The target is an archaeal 4'-phosphopantetheinyl transferase domain-containing protein.

Target sequence: MTIKNRGVIGVGIDIEDISRFRKMSFNKNKEFYRKIFTDNEINYCTKKINLAQHFTARFCAKEAFIKAFPKTSKNKLPNYKDIEILTINGKPLVKYHNKMYNLSISHDKDKAVAVVIIT

Starting binder sequence: SEEEWEEFAERLRRLVRRAIREAVEAFASEMPRERGVKVVFEVRLELDEEGNVIDVEAEIRKA

Modelled complex:
Amino acid sequence: MTIKNRGVIGVGIDIEDISRFRKMSFNKNKEFYRKIFTDNEINYCTKKINLAQHFTARFCAKEAFIKAFPKTSKNKLPNYKDIEILTINGKPLVKYHNKMYNLSISHDKDKAVAVVIIT
Amino acid sequence: SEEEWEEFAERLRRLVRRAIREAVEAFASEMPRERGVKVVFEVRLELDEEGNVIDVEAEIRKA
Repeated sequence: MTIKNRGVIGVGIDIEDISRFRKMSFNKNKEFYRKIFTDNEINYCTKKINLAQHFTARFCAKEAFIKAFPKTSKNKLPNYKDIEILTINGKPLVKYHNKMYNLSISHDKDKAVAVVIIT
Repeated sequence: SEEEWEEFAERLRRLVRRAIREAVEAFASEMPRERGVKVVFEVRLELDEEGNVIDVEAEIRKA
């Protein structure tokens, strides 16, 4: 087919070690976290027992989205704070500039993986 | 040991495969007219000796 995947604009994957956010804890690094995560994300994640895992998953998702997002000479990379990871009916989604994008997240005790395919 | 590395690698493969499968399934549902299309998702991983991820790249294409 000569038309280059007109249904897929971009793909991104990211893998992050959960230990990174355990070592750089929220309570000692609040300004760093507020540069990356929205207030809603912070409120959600800080209420979890495994808060490092939840922050890692969201950071991982943001990185995957940035990698997937169309790159043009006029577009700047998305800012972390403009990207919000939501959970709707138990399913994660990316919200960016009032648009919703599909997101897949998987994790174990050590790592999180996020995949974004933009169509 | 090789056994420990193999178990680690298999766990990582399962984690990544699950995420990719779910993402690909969502993508396929958005393109219902392309029945019989093969999609190839290629992932390259680089790990350090401690098992931390140094780099990850992915490509998707029609086969």

All structures and binding effects here are model predictions, so experiments could show something different.

Is the variant with valine in place of the binder's Leu15 predicted to bind more strongly?

Prediction: No, it is a weaker binder. Leu15, on the binder's helix, nestles against the target's Ser106, His107, Lys111 and Val113. The variant has no reliable modelled placement, but valine is shorter and suits helices less well, so it probably fills this site poorly.

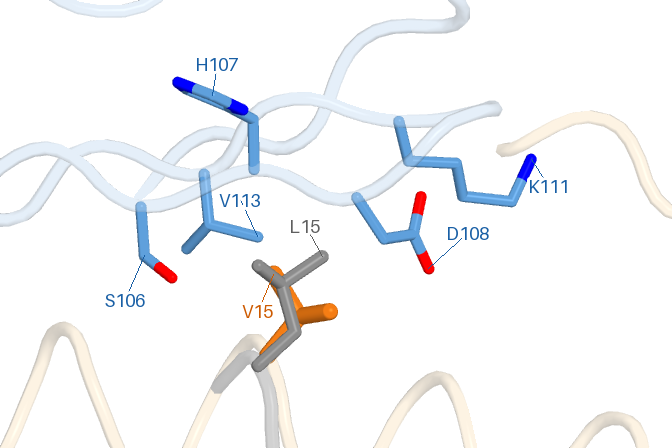
Valine in place of Leu15 near target Ser106, His107, Lys111 and Val113, with the old side chain gray, the new one orange and target residues blue. Dashes in these pictures mark polar contacts in a single prediction; only those that persist from model to model count as bonds in the text.

Is a binder with glutamate in place of Arg11 and aspartate in place of Glu30 predicted to do better?

Prediction: No, worse. In the starting helix, Arg11 forms salt bridges with the target's Asp108 and Asp110, and Glu30 hydrogen-bonds to the target's Asn102. Reversing the first charge could cause repulsion, and shortening the second side chain could break its bond. The variant's position is uncertain, and neither change can be singled out.

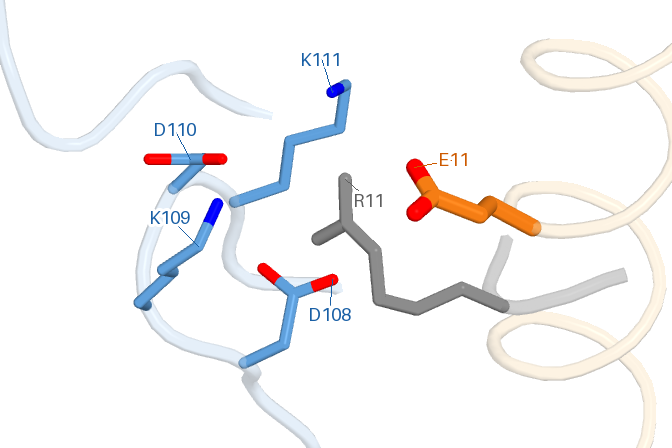
Glutamate in place of Arg11 near target Asp108, Lys109 and Asp110.

Is valine in place of the binder's Ile60 expected to compromise recognition of the target?

Prediction: No, recognition is essentially unaffected. This residue on the binder's second strand keeps its contact with the target's Val11 and adds one with Ile3, while binder Ile20 meets target Ile13. A smaller hydrophobic side chain seems tolerable, but the starting design stays.

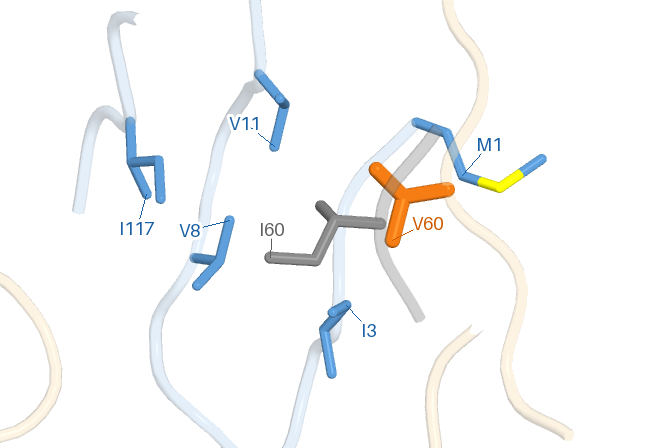
Valine in place of Ile60 near target Ile3, Val8, Val11 and Ile117.

Could glutamate in place of the binder's Ala19 give a tighter predicted hold?

Prediction: No, a looser hold. Ala19 lies against the target's Val113, with a hydrogen bond between its backbone and the target's Ser104. The variant cannot be placed with confidence. A long, charged side chain probably has no room where the helix comes so close.

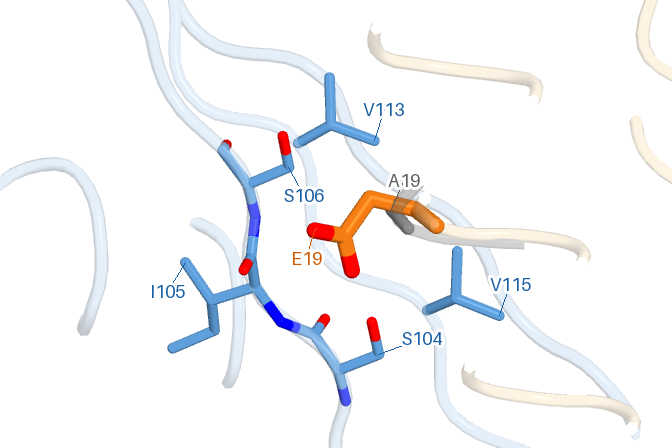
Glutamate in place of Ala19, overlaid on the earlier pose, near target Ser104 and Val113.

With glutamine in place of Glu57, is the binder predicted to be stronger or weaker than the best design so far?

Prediction: Neither; it binds equivalently. Both side chains only graze the target's Ile13 from the second strand, so the charge here seems to matter little. Glu57 stays.

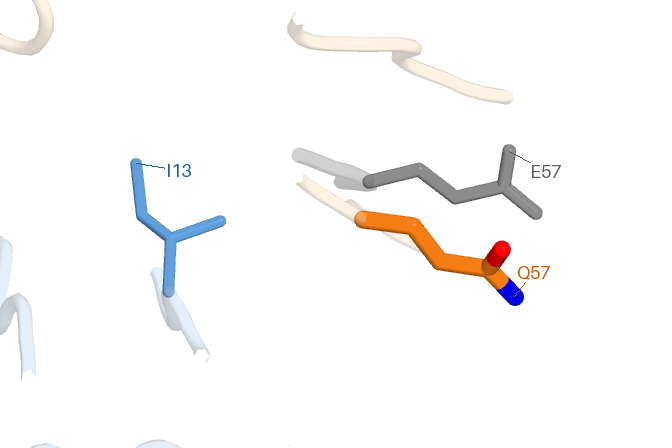
Glutamine in place of Glu57 near target Ile13.

Is the variant with tyrosine in place of the binder's Leu15 predicted to bind more strongly?

Prediction: No, more weakly. No dependable pose emerges to replace leucine's fit between the target's Ser106, His107, Lys111 and Val113. With both a smaller and a larger residue faring worse, this site appears selective for shape.

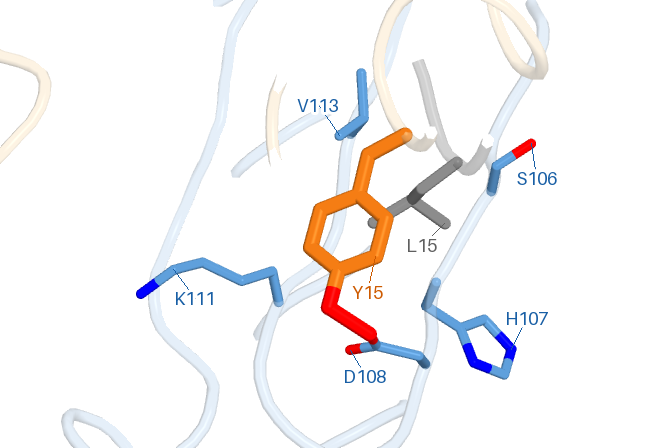
Tyrosine in place of Leu15 near target Ser106, His107, Lys111 and Val113.

Is the variant with tyrosine in place of the binder's Val24 predicted to be the better binder?

Prediction: No, it is comparable. Either helix residue merely brushes the target's Ile117, so the ring finds little extra surface to cover. Binder Lys62 also comes near the similarly charged target Arg6. The change is not kept.

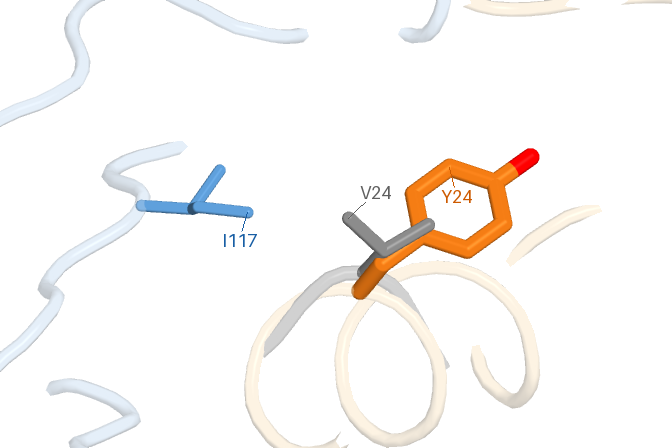
Tyrosine in place of Val24 near target Ile117.

Is phenylalanine in place of the binder's Leu15 expected to compromise recognition?

Prediction: Yes, recognition is compromised, and the binder's placement is again uncertain. Phenylalanine lacks tyrosine's hydroxyl, so that polar group alone cannot account for the earlier loss. A rigid ring probably fits leucine's niche beside the target's His107 and Val113 poorly.

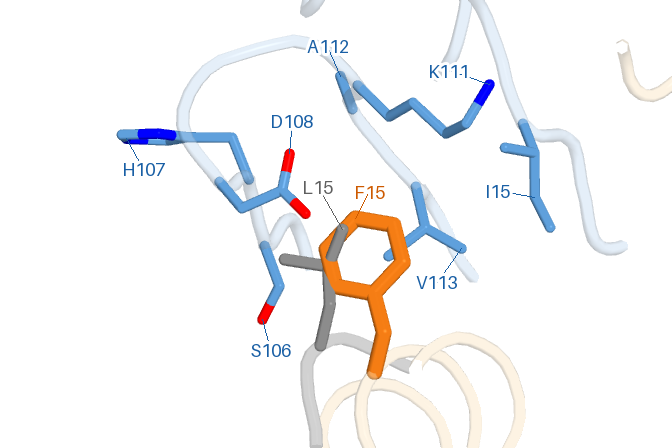
Phenylalanine in place of Leu15 near target Ser106, His107, Lys111 and Val113.

Could phenylalanine in place of Leu15, together with tyrosine in place of Glu59, tighten the binder's predicted hold?

Prediction: No, the hold is far looser. Glu59, on the binder's second strand, has only slight contact with the target's Val11. Phenylalanine is already unfavorable alone, and tyrosine may add to the damage, but without a trustworthy pose the contacts cannot show how.

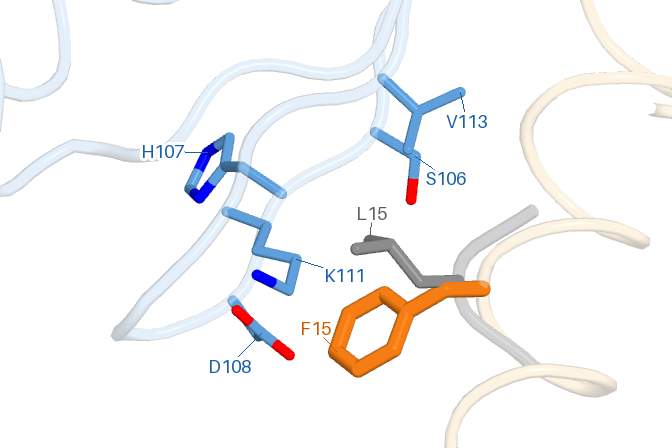
Phenylalanine in place of Leu15, overlaid on the earlier pose, near target His107 and Val113.

With methionine in place of Ala26 and valine in place of Ala63, is the binder predicted to be stronger or weaker?

Prediction: Stronger. On the helix, Ala26 touches the target's Asn102, while the longer, flexible methionine also reaches Ser104. The binder's last residue makes no lasting target contact in either form. Methionine's reach is a plausible cause, though the changes are not tested separately. Both carry forward.

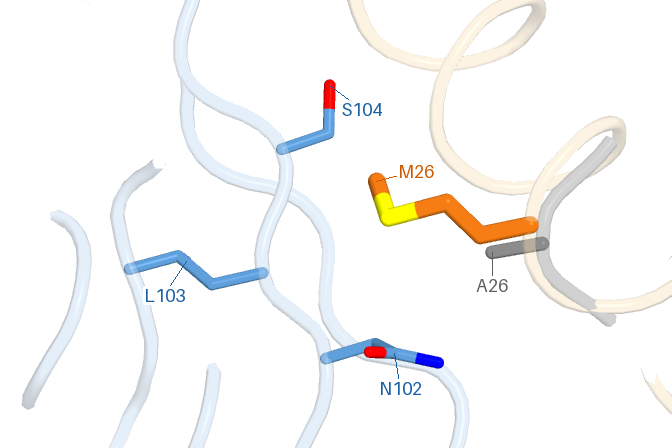
Methionine in place of Ala26 near target Asn102, Leu103 and Ser104.

Is the variant with tyrosine in place of the binder's Asp55 predicted to bind more strongly?

Prediction: Yes, more strongly. The contacts do not explain why: neither residue on this second-strand position stays in touch with the target, and binder Arg18 loses a hydrogen bond to target Ser106. Tyrosine favors strands more than aspartate does, so it might steady the binder's fold. Tyr55 is kept.

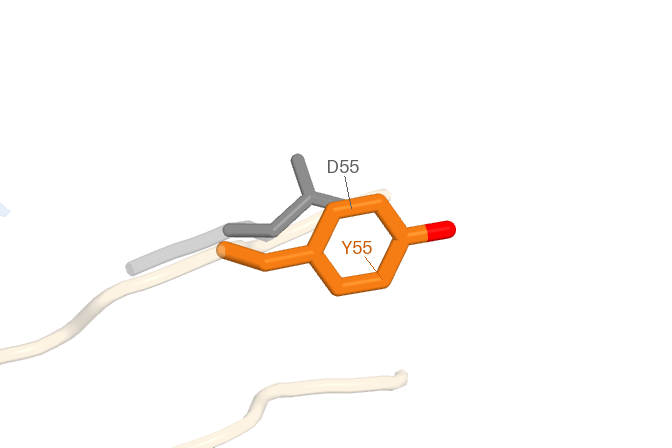
Tyrosine in place of Asp55, with no target residue close enough to draw.

Is a binder with histidine in place of Arg11 and tyrosine in place of Val16 predicted to do better?

Prediction: No, far worse. In the best design so far, Arg11 sits near the target's positively charged Lys109, and Val16 lightly touches the target's Ile13, Ile15 and Val113. Tyrosine could crowd that surface, and histidine gives up most of a positive charge near the target's Asp108 and Asp110. The pose is unreliable, and either change could be responsible.

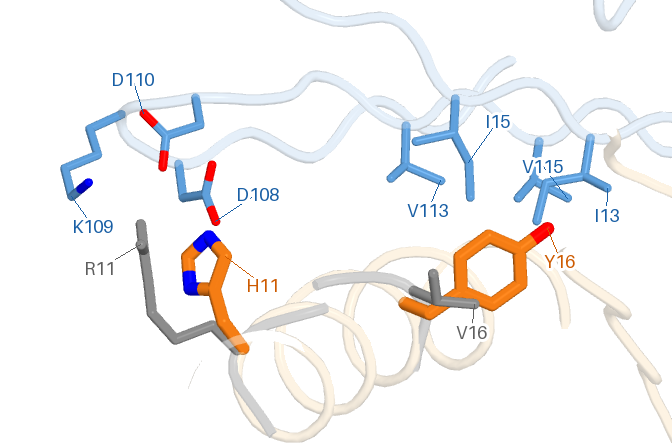
Histidine in place of Arg11 and tyrosine in place of Val16, overlaid on the earlier pose, near target Asp108, Lys109, Ile13 and Val113.

Is valine in place of the binder's Lys62 expected to compromise recognition?

Prediction: No, recognition improves greatly. Lys62, near the end of the second strand, has no persistent target contact. Valine rests against the target's Asn5 and Arg6 and makes a backbone hydrogen bond with Asn5. Binder Ala58 also gains contact with target Val11, and binder Ile60 with target Ile117. Trading a positive charge near Arg6 for a strand-favoring residue may let the strand settle closer. Val62 carries forward.

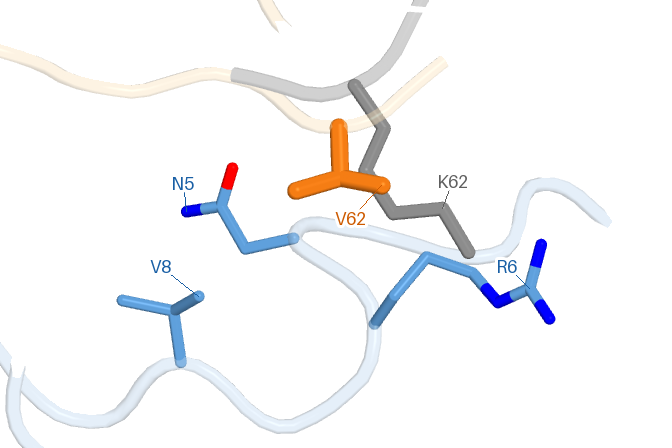
Valine in place of Lys62 near target Asn5, Arg6 and Val8.

Could glutamate in place of the binder's Val37 give a tighter predicted hold?

Prediction: No, a looser hold. Val37, in a loop, just skims the target's Arg6, whereas glutamate forms a salt bridge with it. That contact does not explain the loss, though exposed salt bridges often barely repay the cost of shedding water.

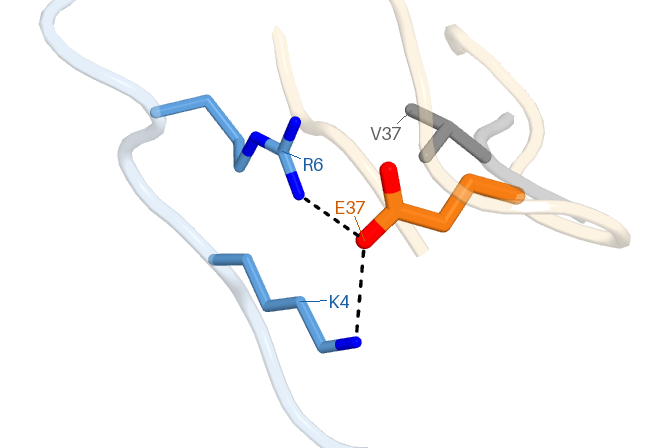
Glutamate in place of Val37 near target Lys4 and Arg6.

With leucine in place of Ala9, isoleucine in place of Val16 and leucine in place of Ile60, is the binder predicted to be stronger or weaker?

Prediction: Stronger. Helix position 9 has no regular target contact before or after. Position 16 shifts from the target's Val113 to its Ile15, and Leu60 covers the target's Val8, Val11 and Ile117 as isoleucine does. Hydrophobic fit may be better, but no single change can take the credit. All three are kept.

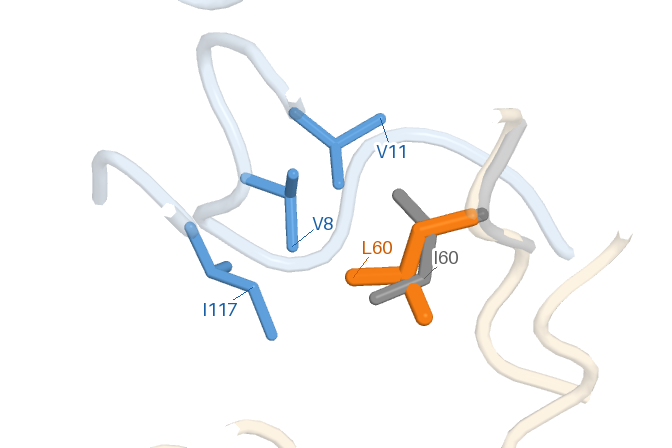
Leucine in place of Ile60 near target Val8, Val11 and Ile117.

In this updated binder, is glutamate in place of Val37 predicted to strengthen binding?

Prediction: No, it binds about as well. Valine now makes no stable target contact, while glutamate forms salt bridges with the target's Lys4 and Arg6. Binder Pro32, Glu34 and Val62 add polar contacts with that pair, but binder Leu60 loses target Val8. Again, added charge pairs bring no net benefit, and Val37 stays.

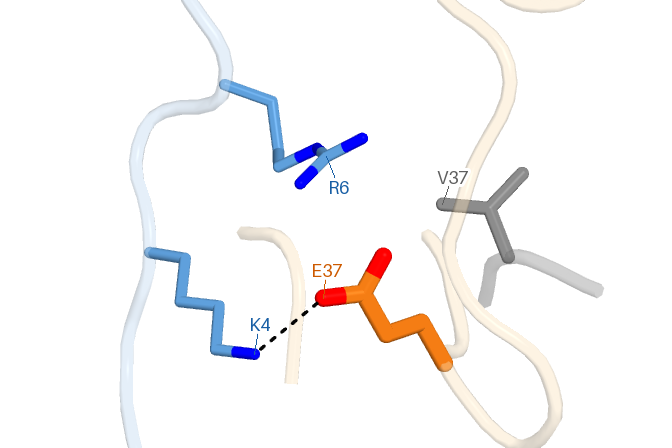
Glutamate in place of Val37 in the updated binder, near target Lys4 and Arg6.

Is a binder with leucine in place of Val39 and valine in place of Gly51 predicted to do better?

Prediction: No, far worse. Position 39, on the first strand, has no sustained target contact either way, and loop position 51 still only grazes the target's Lys111. Binder Met26 even gains contact with target Leu103. The contacts leave the loss unexplained.

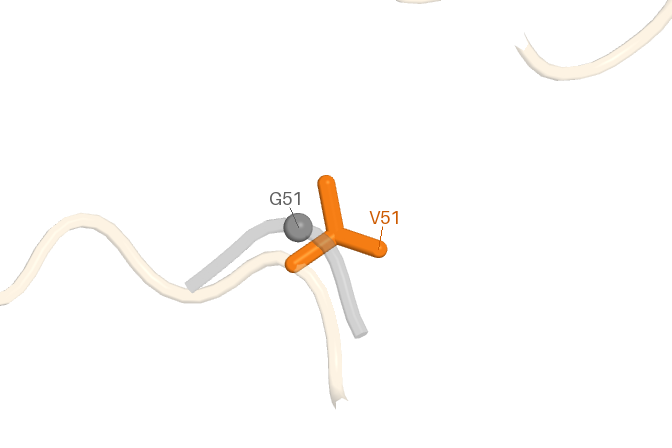
Valine in place of Gly51, with no target residue close enough to draw.

Is valine in place of the binder's Gly51, on its own, expected to compromise recognition?

Prediction: Yes, severely, despite a new backbone hydrogen bond with the target's Lys111. This change is therefore enough for a large loss without Leu39. Glycine can adopt backbone angles that valine cannot, so the loop may need it to turn properly.

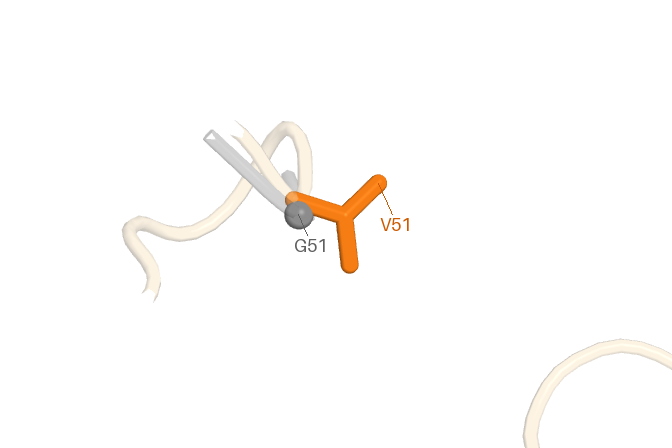
Valine in place of Gly51 as the only change, with no target residue close enough to draw.

The best design overall carries Leu9, Ile16, Met26, Tyr55, Leu60, Val62 and Val63. It is predicted to bind far better than the starting design, with a confidently modelled interface.

Final binder sequence: SEEEWEEFLERLRRLIRRAIREAVEMFASEMPRERGVKVVFEVRLELDEEGNVIYVEAELRVV

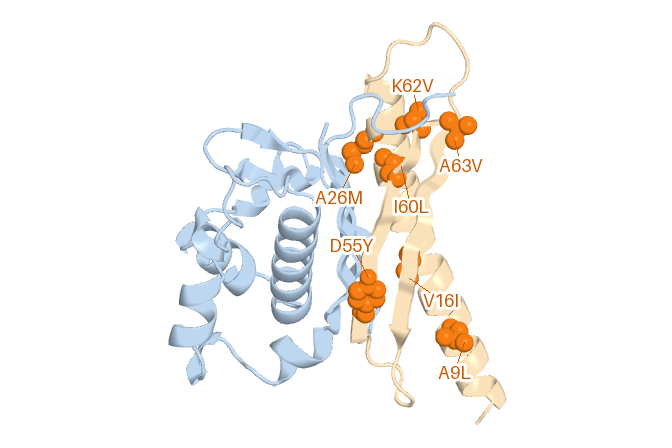
The final complex, with the target pale blue, the binder pale orange and side chains that differ from the start shown as orange spheres.

The predictions favor a binder that covers the target's hydrophobic strands with well-fitted nonpolar side chains. On the helix, that means leucine at 15 against target Ser106, His107, Lys111 and Val113, small Ala19 and Ala23 against target Val113, Val115 and Ile117, and Phe27 over target Val8 and Ile117. Binder Met26, Glu22 and Glu30 meet the polar edge at target Asn102 and Ser104.

From the binder's strands, Phe41, Val43, Val56, Ala58 and Leu60 cover the target's Val11, Ile13 and neighbors, although only position 60 among them is varied. Valine is strongly favored over lysine at 62, beside target Arg6. Away from the interface, the predictions favor tyrosine at 55 and glycine at 51.

They argue against valine or aromatic rings at binder position 15, glutamate at 19 and valine at 51. Both variants that replace Arg11 also fare worse, though each carries a second change. Added salt bridges to the target's Lys4 and Arg6 bring no predicted gain.